The target is a nucleotidyltransferase domain-containing protein from Bordetella bronchiseptica.

Target sequence: MRHLDRVIEWLLVALDLADVTGVWLYGSYVRGAPDARDVDVMVRFKDGRADHAVKLRRRIEAEFEREFALPLHAIFLSEKEFREEATRVFVVLREAQRIK

Starting nanobody binder, numbered sequentially along the chain: EVQLLESGGGLVQPGGSLRLSCAASGRTISNALVAWFRQAPGKERELVSEIFPPSDIAYADSVKGRFTISRDNSKNTLYLQMNSLKPEDTAVYYCNAIMVINGEGVEYWGQGTLVTVSS

Folding the sequences together gives this model.
Amino acid sequence: MRHLDRVIEWLLVALDLADVTGVWLYGSYVRGAPDARDVDVMVRFKDGRADHAVKLRRRIEAEFEREFALPLHAIFLSEKEFREEATRVFVVLREAQRIK
Amino acid sequence: EVQLLESGGGLVQPGGSLRLSCAASGRTISNALVAWFRQAPGKERELVSEIFPPSDIAYADSVKGRFTISRDNSKNTLYLQMNSLKPEDTAVYYCNAIMVINGEGVEYWGQGTLVTVSS
Repeated sequence: MRHLDRVIEWLLVALDLADVTGVWLYGSYVRGAPDARDVDVMVRFKDGRADHAVKLRRRIEAEFEREFALPLHAIFLSEKEFREEATRVFVVLREAQRIK
Repeated sequence: EVQLLESGGGLVQPGGSLRLSCAASGRTISNALVAWFRQAPGKERELVSEIFPPSDIAYADSVKGRFTISRDNSKNTLYLQMNSLKPEDTAVYYCNAIMVINGEGVEYWGQGTLVTVSS
């Protein structure tokens, strides 16, 4: 709980950008698995921002690992991709925690 | 077998209101990703509104403040309340649901209901 709260707060600061329209934590870490080895996040961003999203993803993955000593595995999808892939997105996110 | 049955479409004057219903059968929609889409003549189908479980609701910018999506789990029914209707809202409206069945996402569509907004 306390470690998860720190992760959420850090991610909210790092992803406090107008282009980011949604952030979900999922996977074993958010379910509290004692042997979780990484943190999984899905980020939805505005259409037409793919170059910025790639740079942001790489930056936060590097910075997160330095801060927490755990890998961050981030999937960035545009709003169009999110809708077009809704079937797969829903399978992934049905147990996710939306933080933004 | 899952079925989605829309109703409530019709002809309405600008400024009017309609309520669309989508009755689901075969499986509950309480844990489904549910949505309304619409397709105007000559245009691509577009998302109008959705409920991402448990209760995360989104609207297309063009309908915010005018349309309200809701779900009644006891009746297994999805609704779209449409107020302040405009001619550009004219379209066939489709109910959509995505369910997880045996670990896989499965998508269902209704047949659609026509909404015509004209003076």

All structures and binding outcomes here are computed predictions, not measurements.

Problem: What happens when the binder takes Leu33 to Ile and Val34 to Ala, both in its CDR1 loop?

Solution: Predicted binding is much weaker. Leu33 normally rests against target Phe90, while Val34 has no consistent contact. The candidate has no reliable bound position, leaving it unclear which mutation does the damage.

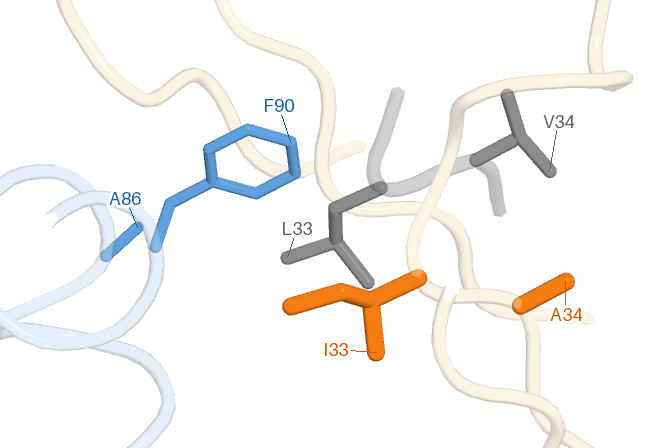
Leu33 to Ile and Val34 to Ala near target Ala86 and Phe90, with old side chains gray, new ones orange and target residues blue. Throughout, dashed lines are the polar contacts of just the one model drawn; the text goes by what most predictions agree on, which may be fewer bonds.

Problem: How does the starting design respond to Asp56 to Trp in CDR2 with Val100 to Gly in CDR3?

Solution: It ranks lower, and its placement becomes uncertain. Asp56 forms a salt bridge with target Arg98, and Val100 lies against target Phe90, Val91 and Arg94. Tryptophan has no charge and glycine no side chain, so either loss could matter.

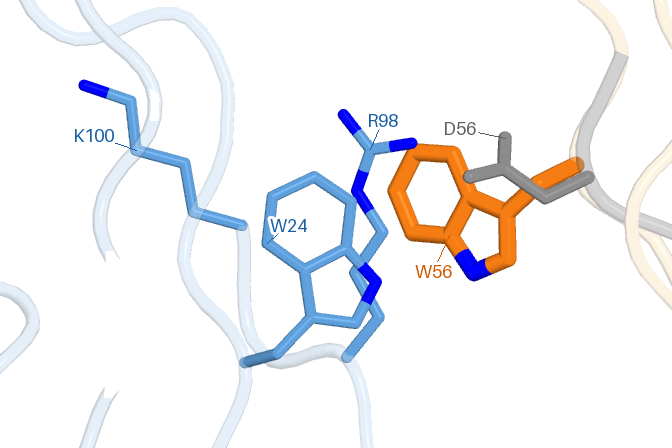
Asp56 to Trp, overlaid on the earlier pose, with target Trp24, Arg98 and Lys100.

Problem: What does Gly105 to Asn do in CDR3?

Solution: It is predicted to weaken binding sharply, and no convincing complex emerges. Gly105 only grazes target Thr87 and Val91, so the loop may depend on glycine's small size or backbone freedom.

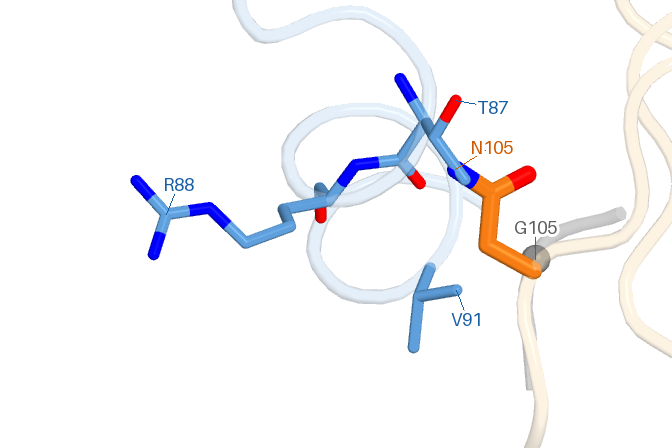
Gly105 to Asn, overlaid on the earlier pose, with target Thr87, Arg88 and Val91.

Problem: What about Leu33 to Val in CDR1 with Val106 to Ser in CDR3?

Solution: This is a far poorer predicted binder, with no settled placement. Val106 hardly reaches target Thr87, whereas Leu33 presses on target Phe90. The shorter valine may cover that ring less well, though serine could share the blame.

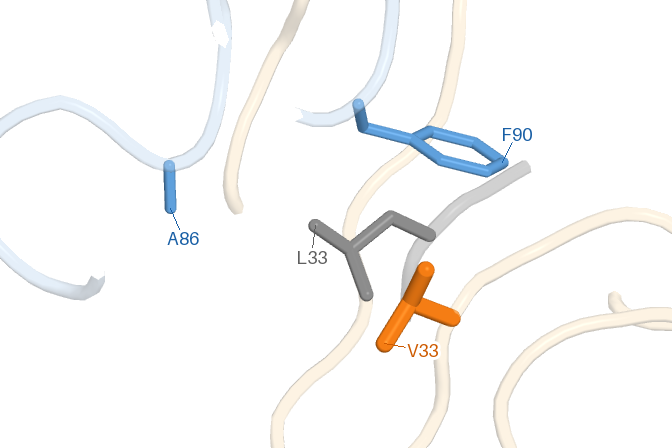
Leu33 to Val beside target Ala86 and Phe90.

Problem: How do Ala32 to Tyr in CDR1 and Asp56 to Glu in CDR2 fare together?

Solution: The candidate ranks far lower and cannot be placed reliably. Tyrosine adds bulk where Ala32 skims target Phe90, and glutamate lengthens the acid that pairs with target Arg98. Either might disturb the fit.

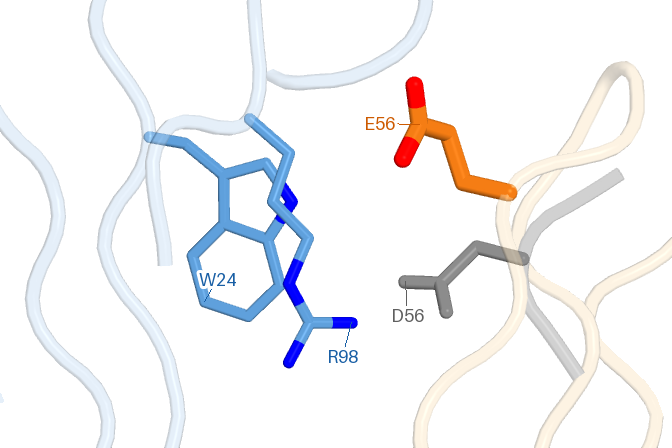
Asp56 to Glu beside target Trp24 and Arg98.

Problem: What follows from reversing a CDR3 charge, Glu104 to Arg?

Solution: Predicted binding is weaker, and the bound arrangement is uncertain. Glu104 only brushes target Val91, so its contacts do not explain the drop.

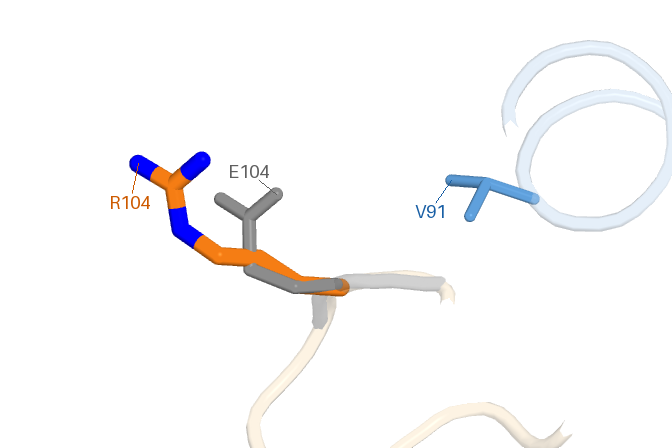
Glu104 to Arg, overlaid on the earlier pose, with target Val91.

Problem: Still on the starting design, what do Asp56 to Asn and Ala58 to Gly do in CDR2?

Solution: They are predicted to strengthen binding. Asn56 stays against target Arg98, trading the salt bridge for a hydrogen bond, while position 58 has no steady contact before or after. Binder Glu50 now forms a salt bridge with Arg98, binder Asp61 pairs with target Lys46, and binder Phe52 meets target Trp24. A neutral amide may free Arg98 to pair with Glu50, though glycine's flexibility could also contribute. Both mutations carry forward in the best design so far.

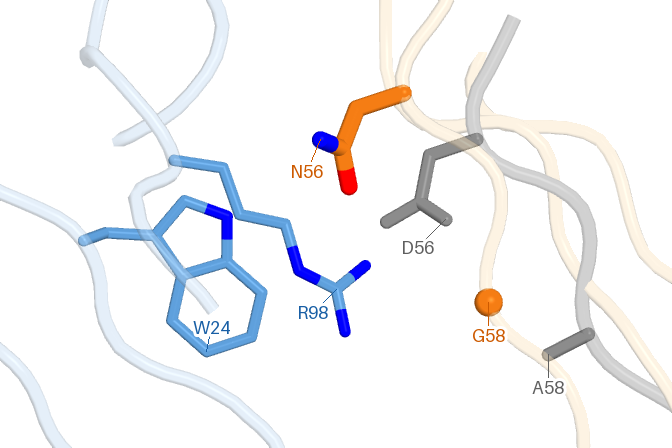
Asp56 to Asn and Ala58 to Gly with target Trp24 and Arg98.

Problem: How does Glu104 to Arg behave in this new background?

Solution: It ranks lower. The binder shifts, and the light touch at position 104 moves from target Val91 to Thr87. Binder Gly103 gains a backbone hydrogen bond to Thr87, and binder Phe52 swaps target Trp24 for Val89. However, binder Phe37 and Pro53 leave target Arg83 and Phe90 respectively, which may outweigh the gains.

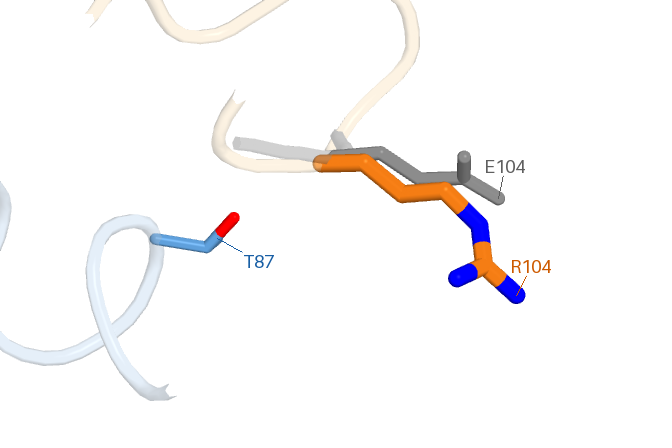
Glu104 to Arg near target Thr87, with the old binder overlaid on the new pose.

Problem: What is the effect of Asn96 to Tyr at the base of CDR3?

Solution: The result is a poorer predicted binder. The ring merely trades a glancing contact with target Arg83 for another with Ala86. Meanwhile binder Phe52 loses target Leu93 and binder Val100 loses target Val91, suggesting that the bulk unsettles hydrophobic packing.

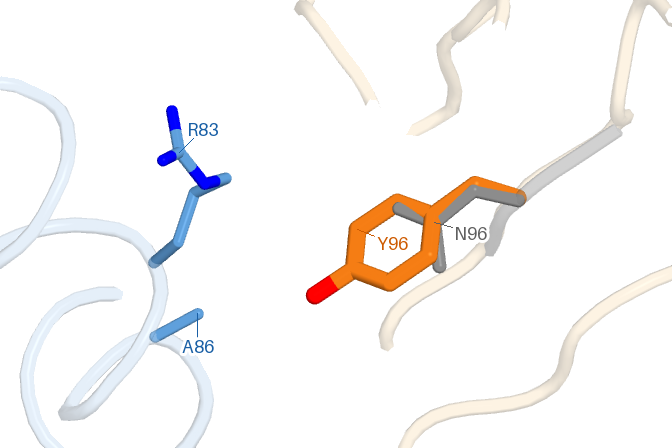
Asn96 to Tyr with target Arg83 and Ala86.

Problem: What does Leu33 to Val do by itself?

Solution: It weakens predicted binding. Valine still reaches target Phe90, but binder Phe52 and Ile98 come away from target Leu93 and Thr87 respectively, and binder Asn56 loses its hydrogen bond to target Arg98. Leucine's length may help seat the surrounding interface.

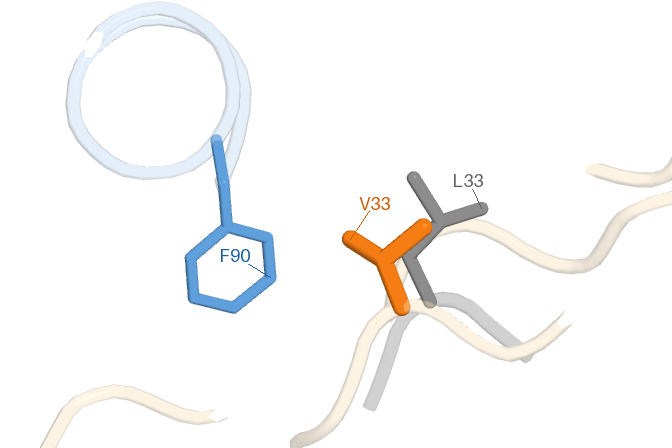
Leu33 to Val beside target Phe90.

Problem: And next door in CDR1, Ala32 to Trp?

Solution: This candidate ranks lower. Tryptophan makes no more of target Phe90 than alanine does, and the hydrogen bond from binder Asn56 to target Arg98 disappears. The large ring seems to disturb the fit without adding useful packing.

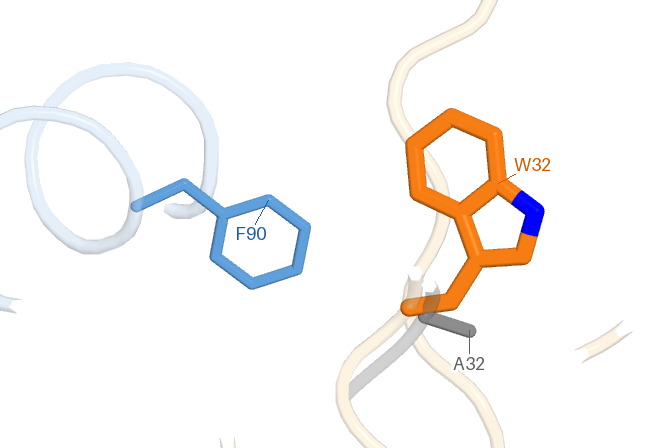
Ala32 to Trp near target Phe90, with the old binder overlaid on the new pose.

Problem: What comes of Phe52 to Tyr in CDR2 plus Ile98 to Gln in CDR3?

Solution: Predicted binding is far weaker, with no dependable complex. Binder Phe52 normally contacts target Trp24, Phe90 and Leu93, and binder Ile98 contacts target Ala86, Thr87 and Phe90. Both mutations bring polar groups to a largely hydrophobic surface, a plausible cost that cannot be assigned to either alone.

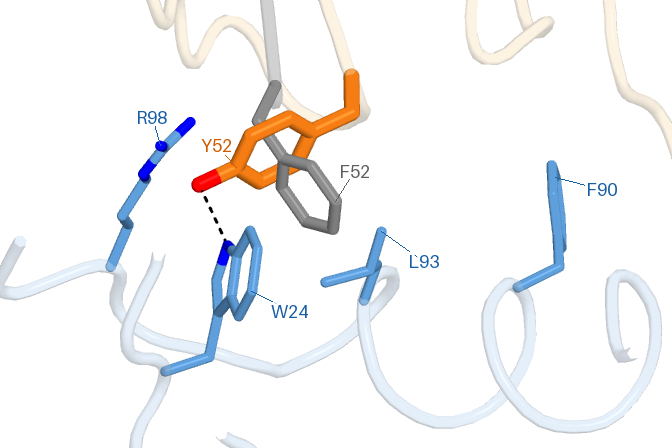
Phe52 to Tyr with target Trp24, Phe90, Leu93 and Arg98.

Problem: How does Pro53 to Asn in CDR2 change things?

Solution: Predicted binding is much stronger. Proline rests on target Phe90, whereas asparagine only skims target Leu93 and Arg94, so the benefit is probably indirect. The binder shifts, and its Ser55 forms a backbone-to-backbone hydrogen bond with target Arg98. Binder Asn56 moves its hydrogen bond from Arg98 to target Trp24, binder Phe52 trades Trp24 for Arg94, and binder Phe37 leaves target Arg83. Removing proline's rigid ring may let the loop settle against the target strand. This becomes the best design so far.

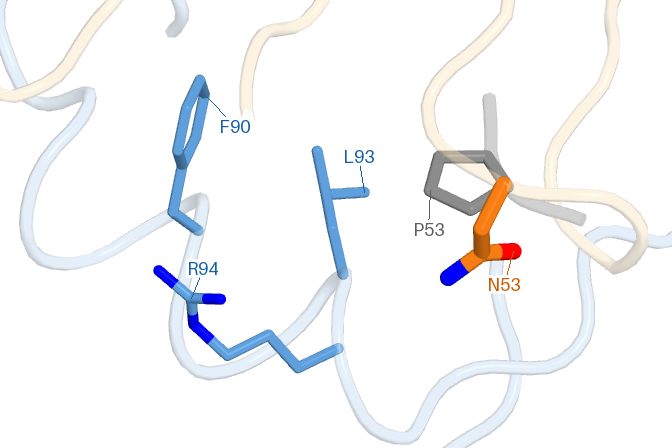
Pro53 to Asn with target Phe90, Leu93 and Arg94.

Problem: Where does Glu50 to Val in CDR2 lead?

Solution: It gives a much poorer predicted binder that has no clear placement. Glu50 forms salt bridges with target Arg44 and Arg98. Valine is short and uncharged, so it probably leaves these arginines without their partner.

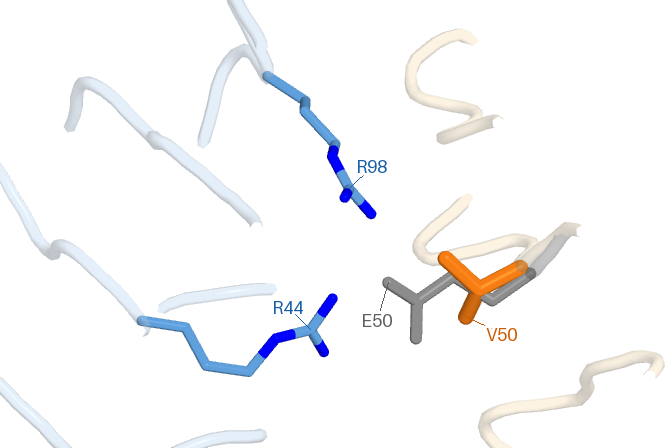
Glu50 to Val, overlaid on the earlier pose, with target Arg44 and Arg98.

Problem: What about Glu107 to Ala in CDR3?

Solution: Predicted binding is about the same. Either side chain makes only marginal contact with target Arg83, so this charge appears dispensable. The mutation is not kept.

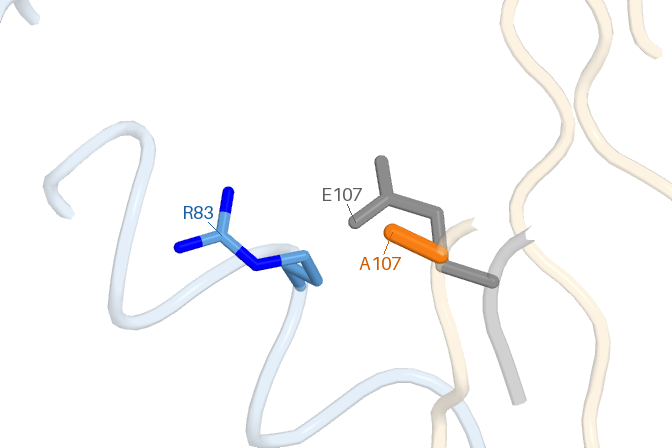
Glu107 to Ala near target Arg83.

Problem: How do Leu33 to Tyr in CDR1 and Gly58 to Tyr in CDR2 fare?

Solution: The candidate ranks lower. Tyr33 keeps leucine's contacts with target Phe82 and Phe90, adding Leu93 and a hydrogen bond to Arg98. Tyr58 lies against target Thr21 and Arg98, and other contacts appear too. Yet binder Ser55 loses its backbone bond to Arg98, while binder Phe52 and Val100 lose target Arg94 and Thr87 respectively. The added contacts may displace more valuable ones.

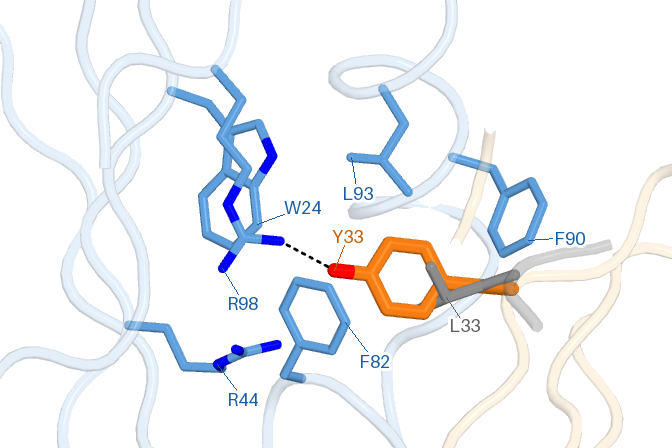
Leu33 to Tyr with target residues including Phe82, Phe90, Leu93 and Arg98.

Problem: What do Ser55 to Tyr in CDR2 and Gly103 to Asn in CDR3 do?

Solution: They leave predicted binding essentially unchanged and are not kept. Position 55 still hydrogen bonds to target Arg98, and position 103 to target Thr87. These bonds use the binder's backbone, which probably explains the tolerance for new side chains.

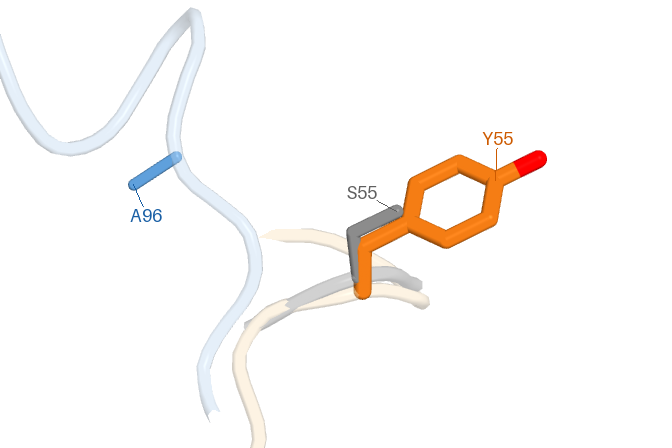
Ser55 to Tyr near target Ala96.

Problem: What happens when Phe52 to Tyr comes with Val100 to Ala?

Solution: The pair is predicted to weaken binding. Tyr52 preserves the contacts with target Phe90, Leu93 and Arg94. Ala100 keeps Phe90 but loses valine's reach to target Ala86 and Thr87. That makes the shorter side chain a suspect, although its effect is not isolated.

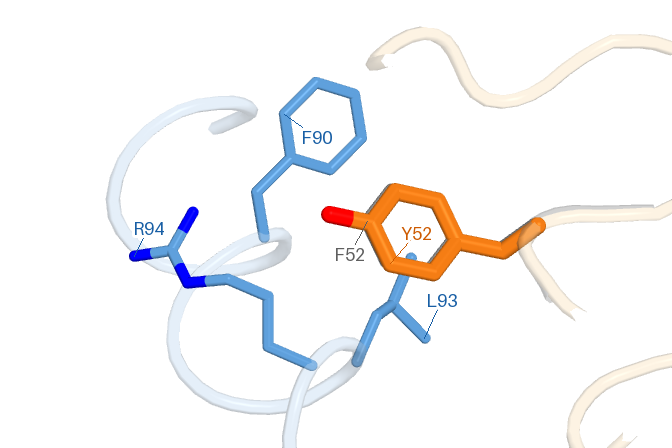
Phe52 to Tyr with target Phe90, Leu93 and Arg94.

Problem: How does CDR3 respond to Ile98 to Phe and Glu107 to Pro?

Solution: The candidate is a better predicted binder, and both mutations are kept. Binder Phe98 retains isoleucine's contacts with target Arg83 and Phe90 and adds Ala86, while Pro107 gives up a faint touch on Arg83. Binder Leu33 loses Phe90, and binder Val100 loses target Thr87. The aromatic ring may cover the helix better, and proline may stiffen the loop, but their contributions cannot be separated.

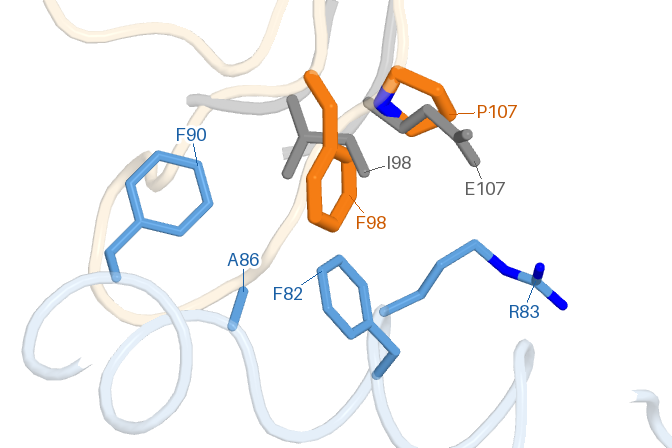
Ile98 to Phe and Glu107 to Pro with target Phe82, Arg83, Ala86 and Phe90.

This candidate is the best overall, with far stronger predicted binding than the start and a confidently modelled interface. It carries Pro53 to Asn, Asp56 to Asn, Ala58 to Gly, Ile98 to Phe and Glu107 to Pro.

Final sequence: EVQLLESGGGLVQPGGSLRLSCAASGRTISNALVAWFRQAPGKERELVSEIFNPSNIGYADSVKGRFTISRDNSKNTLYLQMNSLKPEDTAVYYCNAFMVINGEGVPYWGQGTLVTVSS

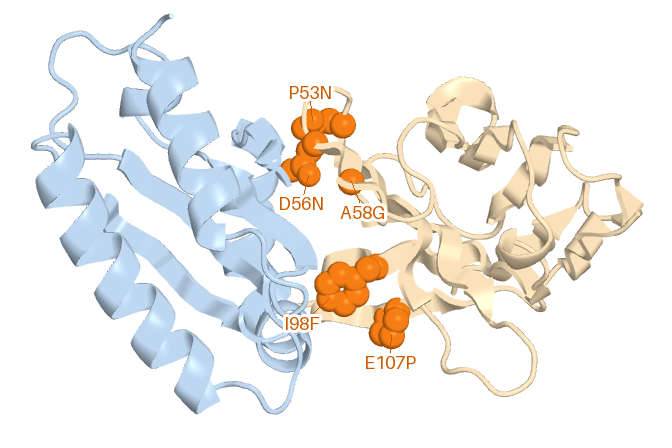
The final complex, with the target pale blue, the binder pale orange and side chains that differ from the start as orange spheres.

The predictions favor a binder that covers the target's helical surface from Phe82 to Arg94 with hydrophobic side chains. Binder Leu33 sits on Phe82, while binder Phe52, Phe98 and Val100 gather around target Phe90. Beside that patch, they favor an acid at binder position 50 for target Arg44 and Arg98, and asparagine over proline at 53. A neutral amide at 56, introduced together with Gly58, hydrogen bonds to target Trp24 and the backbone of target Leu93. Binder positions 55 and 103 contribute through their backbones and tolerate the replacements tried.

The binder mutations to avoid are removing the acid at 50, shortening Leu33, adding bulk at 32, 96 or 105, and placing arginine at 104. Shrinking Val100 or adding polar groups at 52 and 98 also looks unfavorable, though that evidence comes only from paired mutations.